Designing a minibinder for protein-L-isoaspartate O-methyltransferase

Target, the Fibrobacterota enzyme (possibly a single domain of it): MKTEFLNPKVGCERLIKKLRQKGVTDEQVLDAFRKVQRHLFVDGAMYMQAYDDNALPIGFGQTISQPSIVGLMTQLLQLKKDEKILEIGTGSGFQTAILAQFSRRVYTIERNRELGEAARKRLREMGYANIVFKVGDGTCGWLQNAPFDKIIVTAGAPVVPKTLSDQLSIGGRMIIPTGDKKNQKLEIYDRTENGLDCKTMGDVVFVPLIGEHGWEESQ

Starting binder, 86 residues: MREPNPMMKQFYRKLREALEEVIASGDPELFRQLREALEYLYNYFARKLEEAKKRGGKKAEKEIFEAKFYMGVVRLIRRELEKAER

Folding the sequences together gives this model.
């Protein structure tokens, strides 16, 4: 790695340039990457790689997502201010923090208790006041707070859970990877008065979405 | 078990490379930036060490070993940086 990345601000600007090259062109999204200090979400042992455009391990079989994937998914959501957002798969909390730059409220669900509690603590210490955390089965959504204007799922489901699409507002958008372990596509669902419109984007690989309406847990 | 794992070895290598490039540059701004990164990393691992000590147990022993290794690397690199700055 070149020494230019000793300063998080320099590393971040290099990453921003890479994101533009990969199609992240929404300036509000890029500005969120400037505000959310990614190196604070990675293990200190991975500090020198924090601003590379790669996924990095965070334990429990999970990763902090590749920055360009985070940027592209956020851009595709077409976030507006004052929107209520559901995130399935809190993970490190990095994507959560990015979403929190744009929205009135982010509701985020993590299946792994230890990972979820760490993310909640991290984000509270950073001063976020618009994030609501839950440890639980994300495939069930969050009915008490539904409907949501935007839903983002950061784990691959075999098919779109009906529970999640039912919790999407009319005029809302959901982004979710679907397919099997090897062959997933990123899908965009727009809820209209007439039902759901689906667009299929490129190939992706996410960890399995485990839960009642997703993949079964291995026995 | 007393040997550094691949992640620990990579950490040392990357930080050593950064040190060598900073020294070769002669750029006071890069010296400052590396010093700040080393301070952040030392504090990060010191906090990890204290958290592991409070939990205790066999898993904590591995975490303590790893935290001490990372802190040792940071101290070594910091010492070399300070020598080169003089």
């Amino acid at each position: 790695m070149k020494t230019e990345f000793l300063n998080p601000k320099v590393g971040c600007e290099r990453l921003i340039k890479k994101l533009r090259q990969k199609g992240v062109t929404d300036e509000q999204v890029l500005d969120a990457f400037r505000k959310v200090q990614r190196h604070l979400f990675v293990d200190g042992a991975m500090y020198m790689q924090a601003y590379d455009d790669n996924a990095l391990p965070i334990g429990f079989g999970q990763t902090i997502s590749q920055p360009s994937i985070v940027g592209l998914m956020t851009q595709l959501l077409q976030l507006k201010k004052d929107e209520k957002i559901l995130e399935i798969g809190t993970g490190s909390g990095f994507q959560t923090a990015i979403l929190a730059q744009f929205s009135r409220r982010v509701y985020t669900i993590e299946r792994n208790r230890e990972l979820g509690e760490a993310a909640r603590k991290r984000l509270r210490e950073m001063g976020y006041a618009n994030i609501v955390f839950k440890v639980g089965d994300g495939t069930c959504g969050w009915l008490q707070n539904a409907p949501f204007d935007k839903i983002i799922v950061t784990a691959g489901a075999p098919v779109v859970p009906k529970t999640l699409s039912d919790q999407l507002s009319i005029g809302g958008r959901m982004i979710i990877p679907t397919g099997d372990k090897k062959n997933q596509k990123l899908e965009i669902y727009d809820r209209t008065e007439n039902g759901l419109d689906c667009k299929t984007m490129g190939d992706v690989v996410f960890v399995p979405l485990i839960g009642e309406h997703g993949w079964e847990e291995s026995q | 078990m007393r040997e550094p794992n691949p992640m620990m070895k990579q950490f040392y290598r990357k930080l050593r490379e950064a040190l060598e490039e900073v020294i070769a540059s002669g750029d006071p701004e890069l010296f400052r930036q590396l010093r700040e990164a080393l301070e952040y990393l030392y504090n990060y691992f010191a906090r990890k060490l204290e958290e592991a000590k409070k939990r205790g147990g066999k898993k904590a022993e591995k975490e303590i070993f790893e935290a001490k290794f990372y802190m040792g690397v940071v101290r070594l690199i910091r010492r070399e940086l300070e020598k080169a700055e003089r």

The site joins two parts of the target. Near its N-terminus, helical Phe5 and Leu6 lie between loop residues Met1 to Thr3 and Asn7. Further along, a loop containing Val42 and Asp43 links helical His39 and Leu40 to a helical stretch from Gly44 to Gln49. The binder meets this surface mainly with its first two helices.

All structures and binding outcomes here are computed, with predicted interfaces standing in for measurements. Each variant is made from and compared with the template, the best design so far, which is initially the starting binder. Every change is in the binder.

1. What happens when Glu21, in helix 1, changes to Leu? Prediction: Computed binding goes down sharply. Glu21 rests against target Thr3 and hydrogen-bonds to its backbone, whereas Leu keeps no steady contact and the binder settles in a different pose. A purely hydrocarbon side chain seems ill suited to this loop's polar backbone.

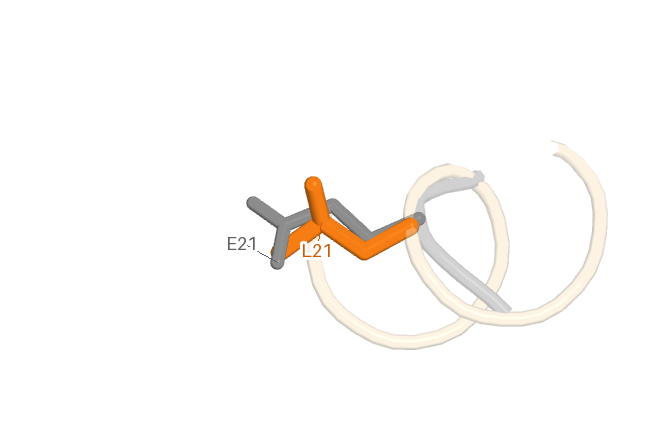
Glu21 to Leu, with the old binder laid onto the new pose and no target residue in range; close-ups show old side chains gray, new ones orange and target residues blue. In every panel, a dashed line is a polar contact in that particular model; the text follows the consensus of the predictions, so the two can differ.

2. How does Tyr44 to Lys, in helix 2, fare? Prediction: Computed binding goes far down, and the binder cannot be placed reliably. Tyr44 lies against target Asp43 and Gly44 and hydrogen-bonds to the glycine's backbone. Lys could in principle pair with the aspartate, but a flexible chain is probably a poor substitute for a flat ring.

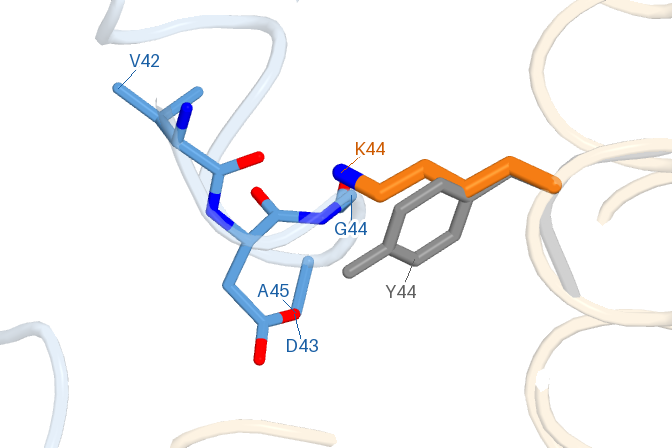
Tyr44 to Lys, laid onto the template's pose, by target Val42 to Ala45.

3. What follows from combining Lys14 to Thr in helix 1 with Arg32 to His, Ala37 to Arg and Leu41 to Phe in helix 2? Prediction: Computed binding goes down steeply, leaving the pose uncertain. In the template, Lys14 meets target Met48 and Gln49, Ala37 meets Tyr47, and Leu41 meets Gly44 and Tyr47; Arg32 has no steady partner. Larger side chains at 37 and 41 may crowd target Tyr47, but no single change can be blamed.

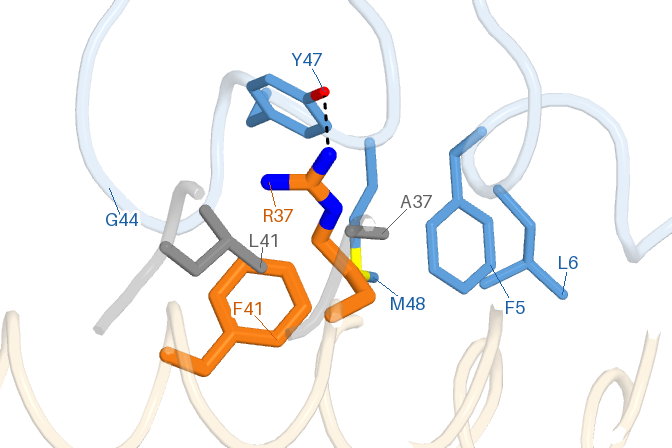
Ala37 to Arg and Leu41 to Phe, with target Phe5, Leu6, Gly44, Tyr47 and Met48.

4. What does Ala18 to Glu, in helix 1, do? Prediction: Computed binding holds about level, so the template stays. Ala18 only grazes target Thr3, Leu6 and Met48, while the longer Glu reaches Phe5. Binder Phe11 gains target Met48, but Glu21 loses target Thr3 and Tyr40 loses target His39. The gains and losses may cancel.

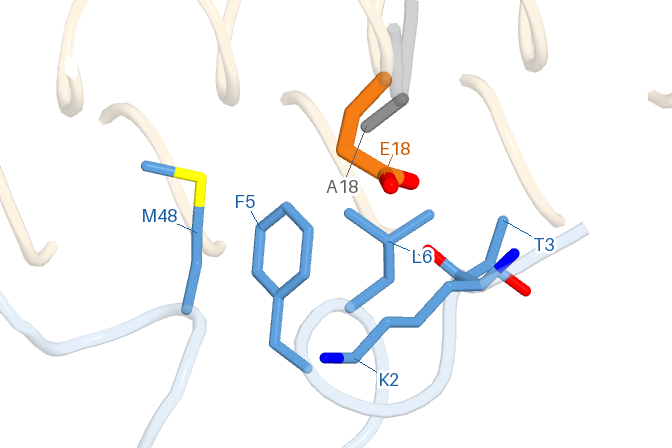
Ala18 to Glu, with target Lys2, Thr3, Phe5, Leu6 and Met48.

5. What is the effect of Glu21 to Thr? Prediction: There is a large fall in computed binding, and no dependable pose emerges. Thr is polar, but perhaps too short to reach the backbone of target Thr3 as Glu does. Its branching next to the main chain also tends to disfavor helices.

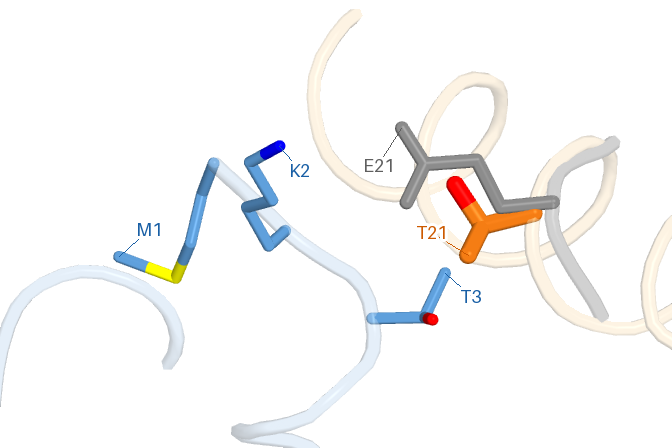
Glu21 to Thr, laid onto the template's pose, by target Met1, Lys2 and Thr3.

6. How does Glu21 to Ile compare with the template? Prediction: Computed binding goes down heavily, with the binder's placement unresolved. Ile has no side-chain group that can replace the hydrogen bond from Glu to target Thr3. Together with Leu and Thr, it suggests that this position needs both length and a polar tip.

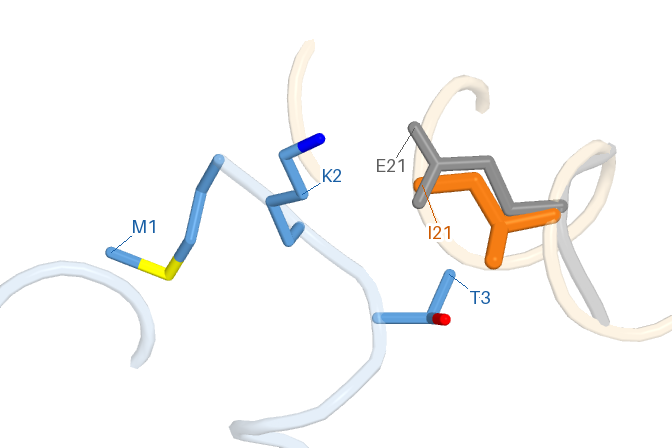
Glu21 to Ile, laid onto the template's pose, by target Met1, Lys2 and Thr3.

7. What comes of Tyr44 to His? Prediction: Computed binding is essentially unchanged, and the template is kept. Like Tyr, His covers target Asp43 and Gly44 and hydrogen-bonds to the glycine's backbone, so a ring with a polar group seems sufficient. Elsewhere, binder Lys48 gains a salt bridge to target Asp43 and helix 1 adds some packing, while Glu21 loses its hydrogen bond.

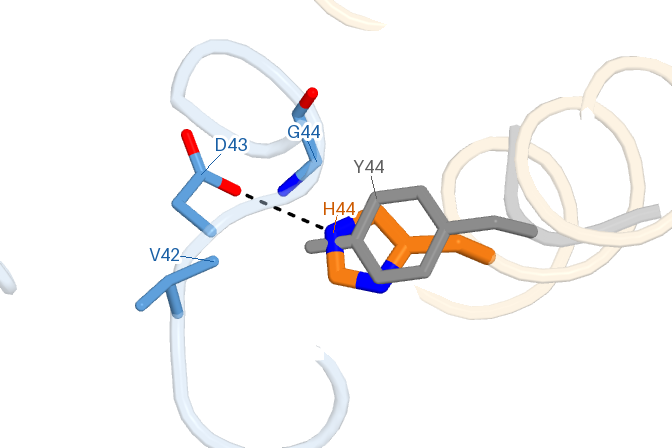
Tyr44 to His, with target Val42, Asp43 and Gly44.

8. What happens with Lys14 to Gln, in helix 1? Prediction: Computed binding goes up, and this variant becomes the template. Lys simply leans on target Met48 and Gln49. Gln keeps the Met48 contact and forms a hydrogen bond to Gln49. Amides can both donate and accept hydrogen bonds, and this pairing plausibly explains the gain.

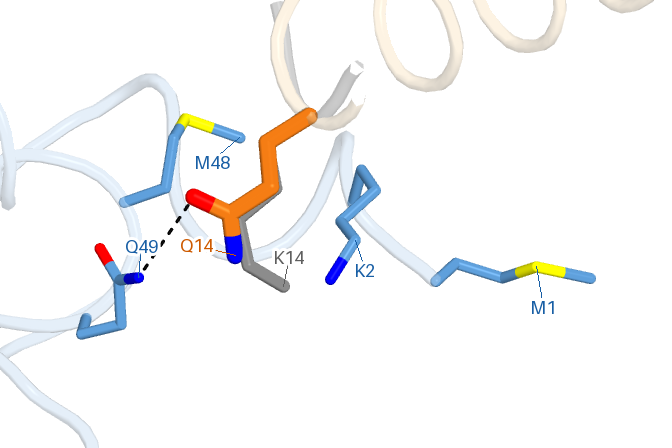
Lys14 to Gln, with target Met1, Lys2, Met48 and Gln49.

9. How does Tyr40 to Gln, in helix 2, fare? Prediction: Computed binding goes down sharply, and the pose becomes unreliable. Tyr40 spans target His39, Leu40 and Tyr47. The slimmer, polar Gln probably cannot cover this aromatic and hydrophobic patch as a broad ring does.

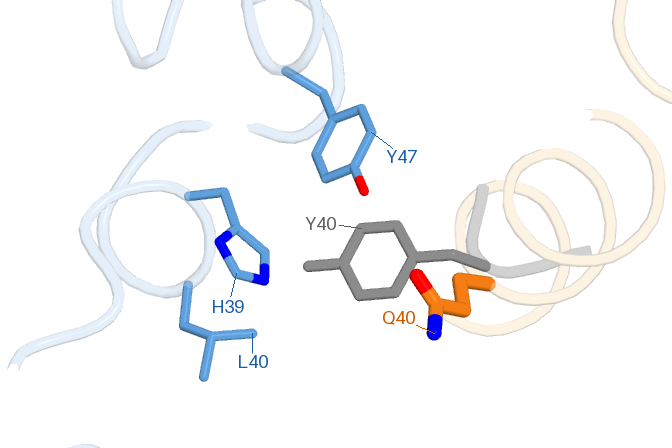
Tyr40 to Gln, with target His39, Leu40 and Tyr47.

10. What results from Glu17 to Met in helix 1, together with Tyr40 to Phe, Leu41 to Phe and Phe45 to Leu in helix 2? Prediction: Computed binding goes far down, with no trustworthy placement. In the template, Glu17 touches target Lys2, and the other three cover target His39, Leu40, Gly44, Ala45 and Tyr47. All the new side chains are hydrophobic, so shape or lost polar groups may matter, but their effects cannot be separated.

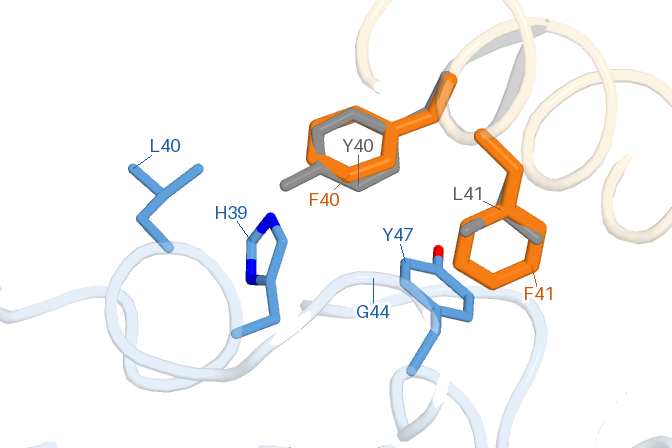
Tyr40 to Phe and Leu41 to Phe, laid onto the template's pose, by target His39, Leu40, Gly44 and Tyr47.

11. What does Leu30 to Lys, in helix 2, do? Prediction: Down goes computed binding. Leu30 sits against target Thr3, which Lys hardly reaches, and binder Glu17 and Glu21 lose their packing against target Lys2. Binder Arg47 gains a salt bridge to target Glu125 but also nears the like-charged Lys121. A looser fit at the target's N-terminus is a likely cause.

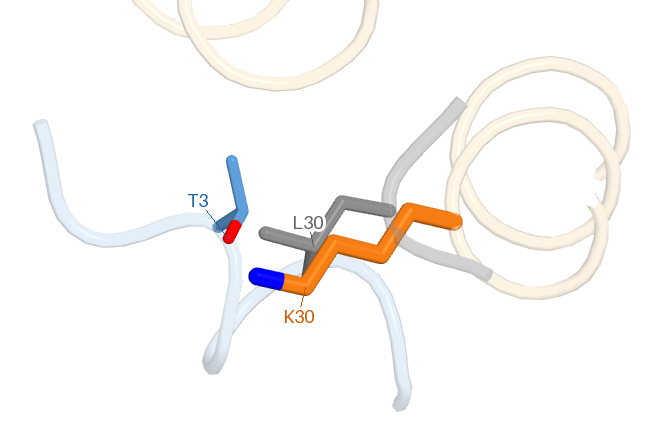
Leu30 to Lys, with target Thr3.

12. What is the effect of Glu21 to Lys? Prediction: Computed binding goes down. In this template, Glu21 touches target Met1, Lys2 and Thr3 and hydrogen-bonds to the backbone of the latter two. Lys retains only Met1, and binder Glu17 loses target Lys2, although binder Glu51 gains a salt bridge to target Lys121. Length and polarity seem insufficient without a group that accepts hydrogen bonds.

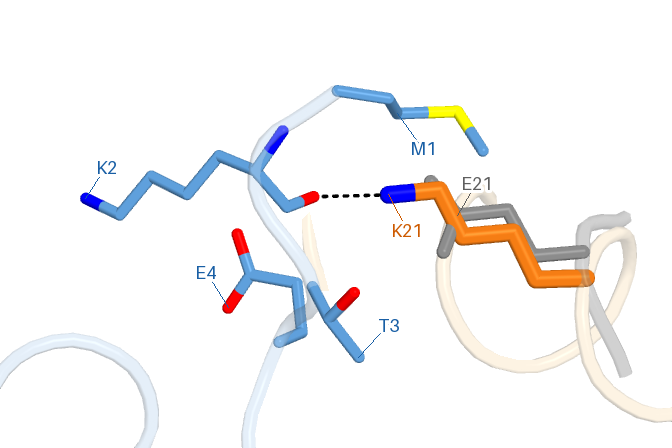
Glu21 to Lys, with target Met1, Lys2, Thr3 and Glu4.

13. What follows from Phe11 to Trp and Gln14 to Arg in helix 1, with Leu34 to Met and Phe45 to Trp in helix 2? Prediction: Computed binding goes up, and the template takes on all four changes. Trp11 keeps target Ala45, adds Met48 and hydrogen-bonds to the Gly44 backbone, which Phe's ring cannot do. Arg14 retains target Met48 but gives up the bond to Gln49. Met34 still meets target Leu6, and Trp45 still covers Gly44 and Ala45. Binder Leu15 and Ala18 gain target Phe5, while Glu21 loses target Lys2. Fuller hydrophobic packing may explain the rise, but the credit belongs to the set.

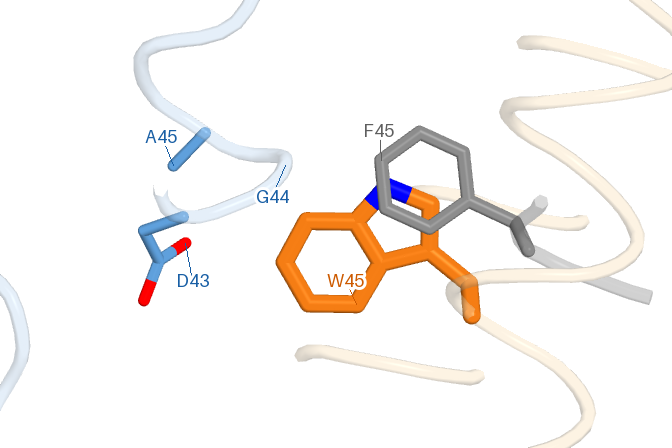
Phe45 to Trp, with target Asp43, Gly44 and Ala45.

14. How does Leu41 to Ala, in helix 2, compare? Prediction: Computed binding goes down steeply, and the pose is left in doubt. Leu41 presses against target Tyr47. Ala suits a helix well, so the likelier problem is the gap its lone methyl group would leave beside that ring.

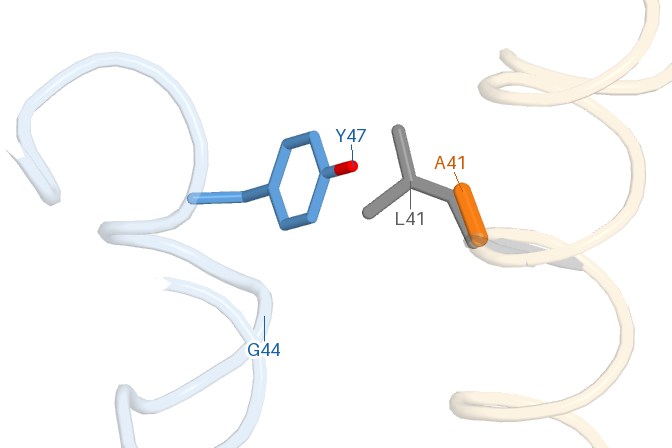
Leu41 to Ala, laid onto the template's pose, by target Gly44 and Tyr47.

15. What comes of Ala18 to His? Prediction: Computed binding takes a large step down. Ala18 touches target Phe5, whereas His also reaches Lys2, Thr3, Leu6 and Met48 and hydrogen-bonds to the Lys2 backbone. Binder Val22 and Ala37 gain contacts too. These additions do not explain the loss, though a rigid ring may fit awkwardly where Ala and flexible Glu are tolerated.

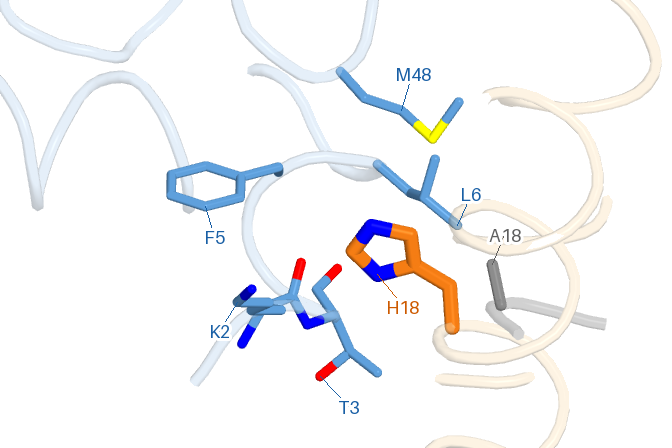
Ala18 to His, with target Lys2, Thr3, Phe5, Leu6 and Met48.

16. What happens with Leu41 to Pro? Prediction: Computed binding goes far down, and the binder finds no reliable position. Like Ala, Pro lacks the reach of Leu toward target Tyr47. It also cannot donate a backbone hydrogen bond, so it may distort helix 2.

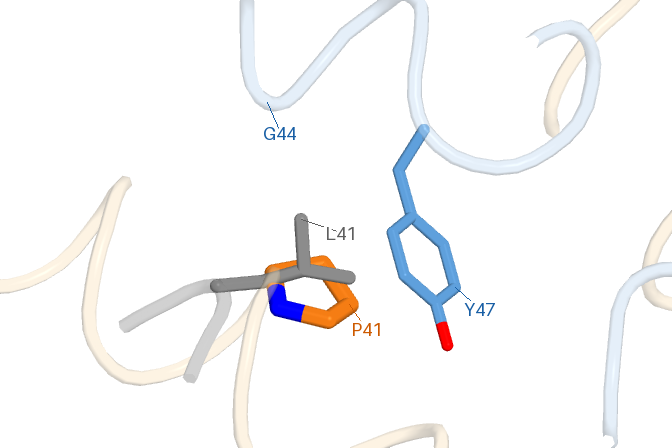
Leu41 to Pro, with target Gly44 and Tyr47.

17. What does Gln33 to Asp, in helix 2, do? Prediction: Computed binding goes up, making this variant the template. Both side chains touch target Leu6 and Asn7, but Asp adds a hydrogen bond to Asn7. Binder Ala37 gains target Leu6 and Tyr40 gains target His39, while Met7 loses target Met46. The short carboxylate appears well placed to accept a bond from the asparagine.

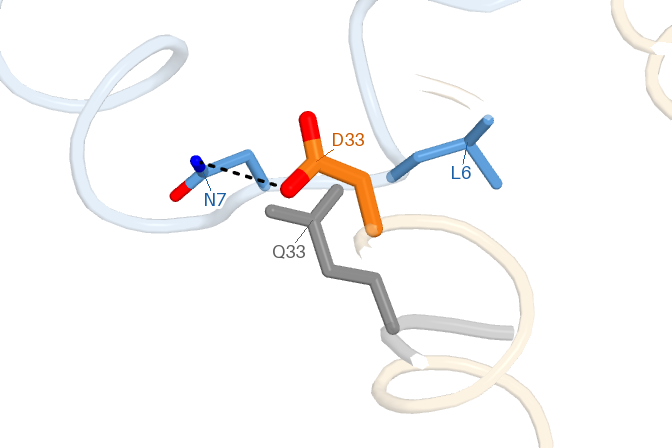
Gln33 to Asp, with target Leu6 and Asn7.

18. What results from Glu3 to Lys in a loop, plus Met34 to Leu, Leu41 to Met and Trp45 to Tyr in helix 2? Prediction: Computed binding goes down, so the template stays. Position 3 remains without a steady partner, while 34 and 41 keep target Leu6 and Tyr47, respectively. Tyr45 still covers target Gly44 and Ala45, adding hydrogen bonds to Asp43 and the Ala45 backbone. However, binder Trp11 loses its bond to target Gly44, and both Trp11 and Arg14 lose target Met48. These losses may outweigh the gains, though no individual change is isolated.

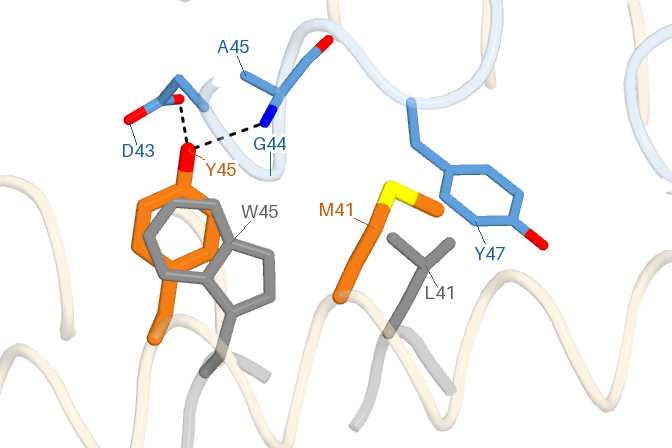
Trp45 to Tyr and Leu41 to Met, with target Asp43, Gly44, Ala45 and Tyr47.

The best design is variant 17, which carries Phe11 to Trp, Lys14 to Arg (by way of Gln), Gln33 to Asp, Leu34 to Met and Phe45 to Trp. Its computed binding is far above the start's, and its interface is confidently predicted.

Final binder: MREPNPMMKQWYRRLREALEEVIASGDPELFRDMREALEYLYNYWARKLEEAKKRGGKKAEKEIFEAKFYMGVVRLIRRELEKAER

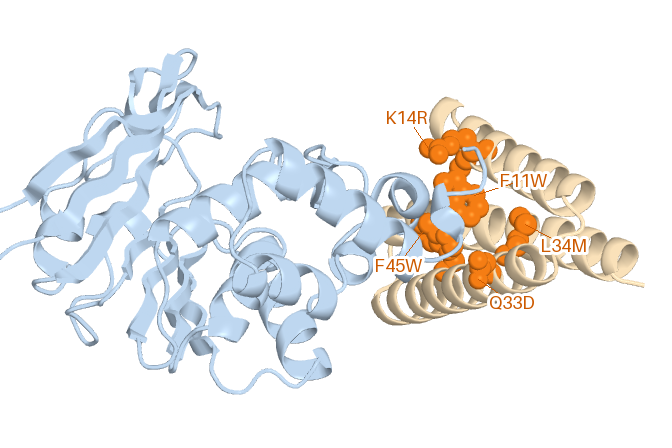
The final complex, with the target pale blue, the binder pale orange and side chains that differ from the start as orange spheres.

Against this target, the predictions favor hydrophobic packing edged with hydrogen bonds. In binder helix 2, they favor aromatic Tyr40 over target His39, Leu40 and Tyr47, a full-sized Leu41 against target Tyr47, and a polar ring, Tyr or His, at 44 beside target Asp43 and Gly44. Asp33 pairs with target Asn7, and Leu is preferred to Lys at 30.

In helix 1, they favor long, acidic Glu21 beside target Thr3, with Leu15 and Ala18 against target Phe5. At 14, Gln improves on Lys. Trp11, Arg14, Met34 and Trp45, which cover target Leu6, Gly44, Ala45 and Met48, are supported only as a group.

The predictions argue against Leu, Ile, Thr or Lys at binder position 21, His at 18, Gln at 40, Ala or Pro at 41, and Lys at 44. Extra contacts alone do not ensure that computed binding goes up.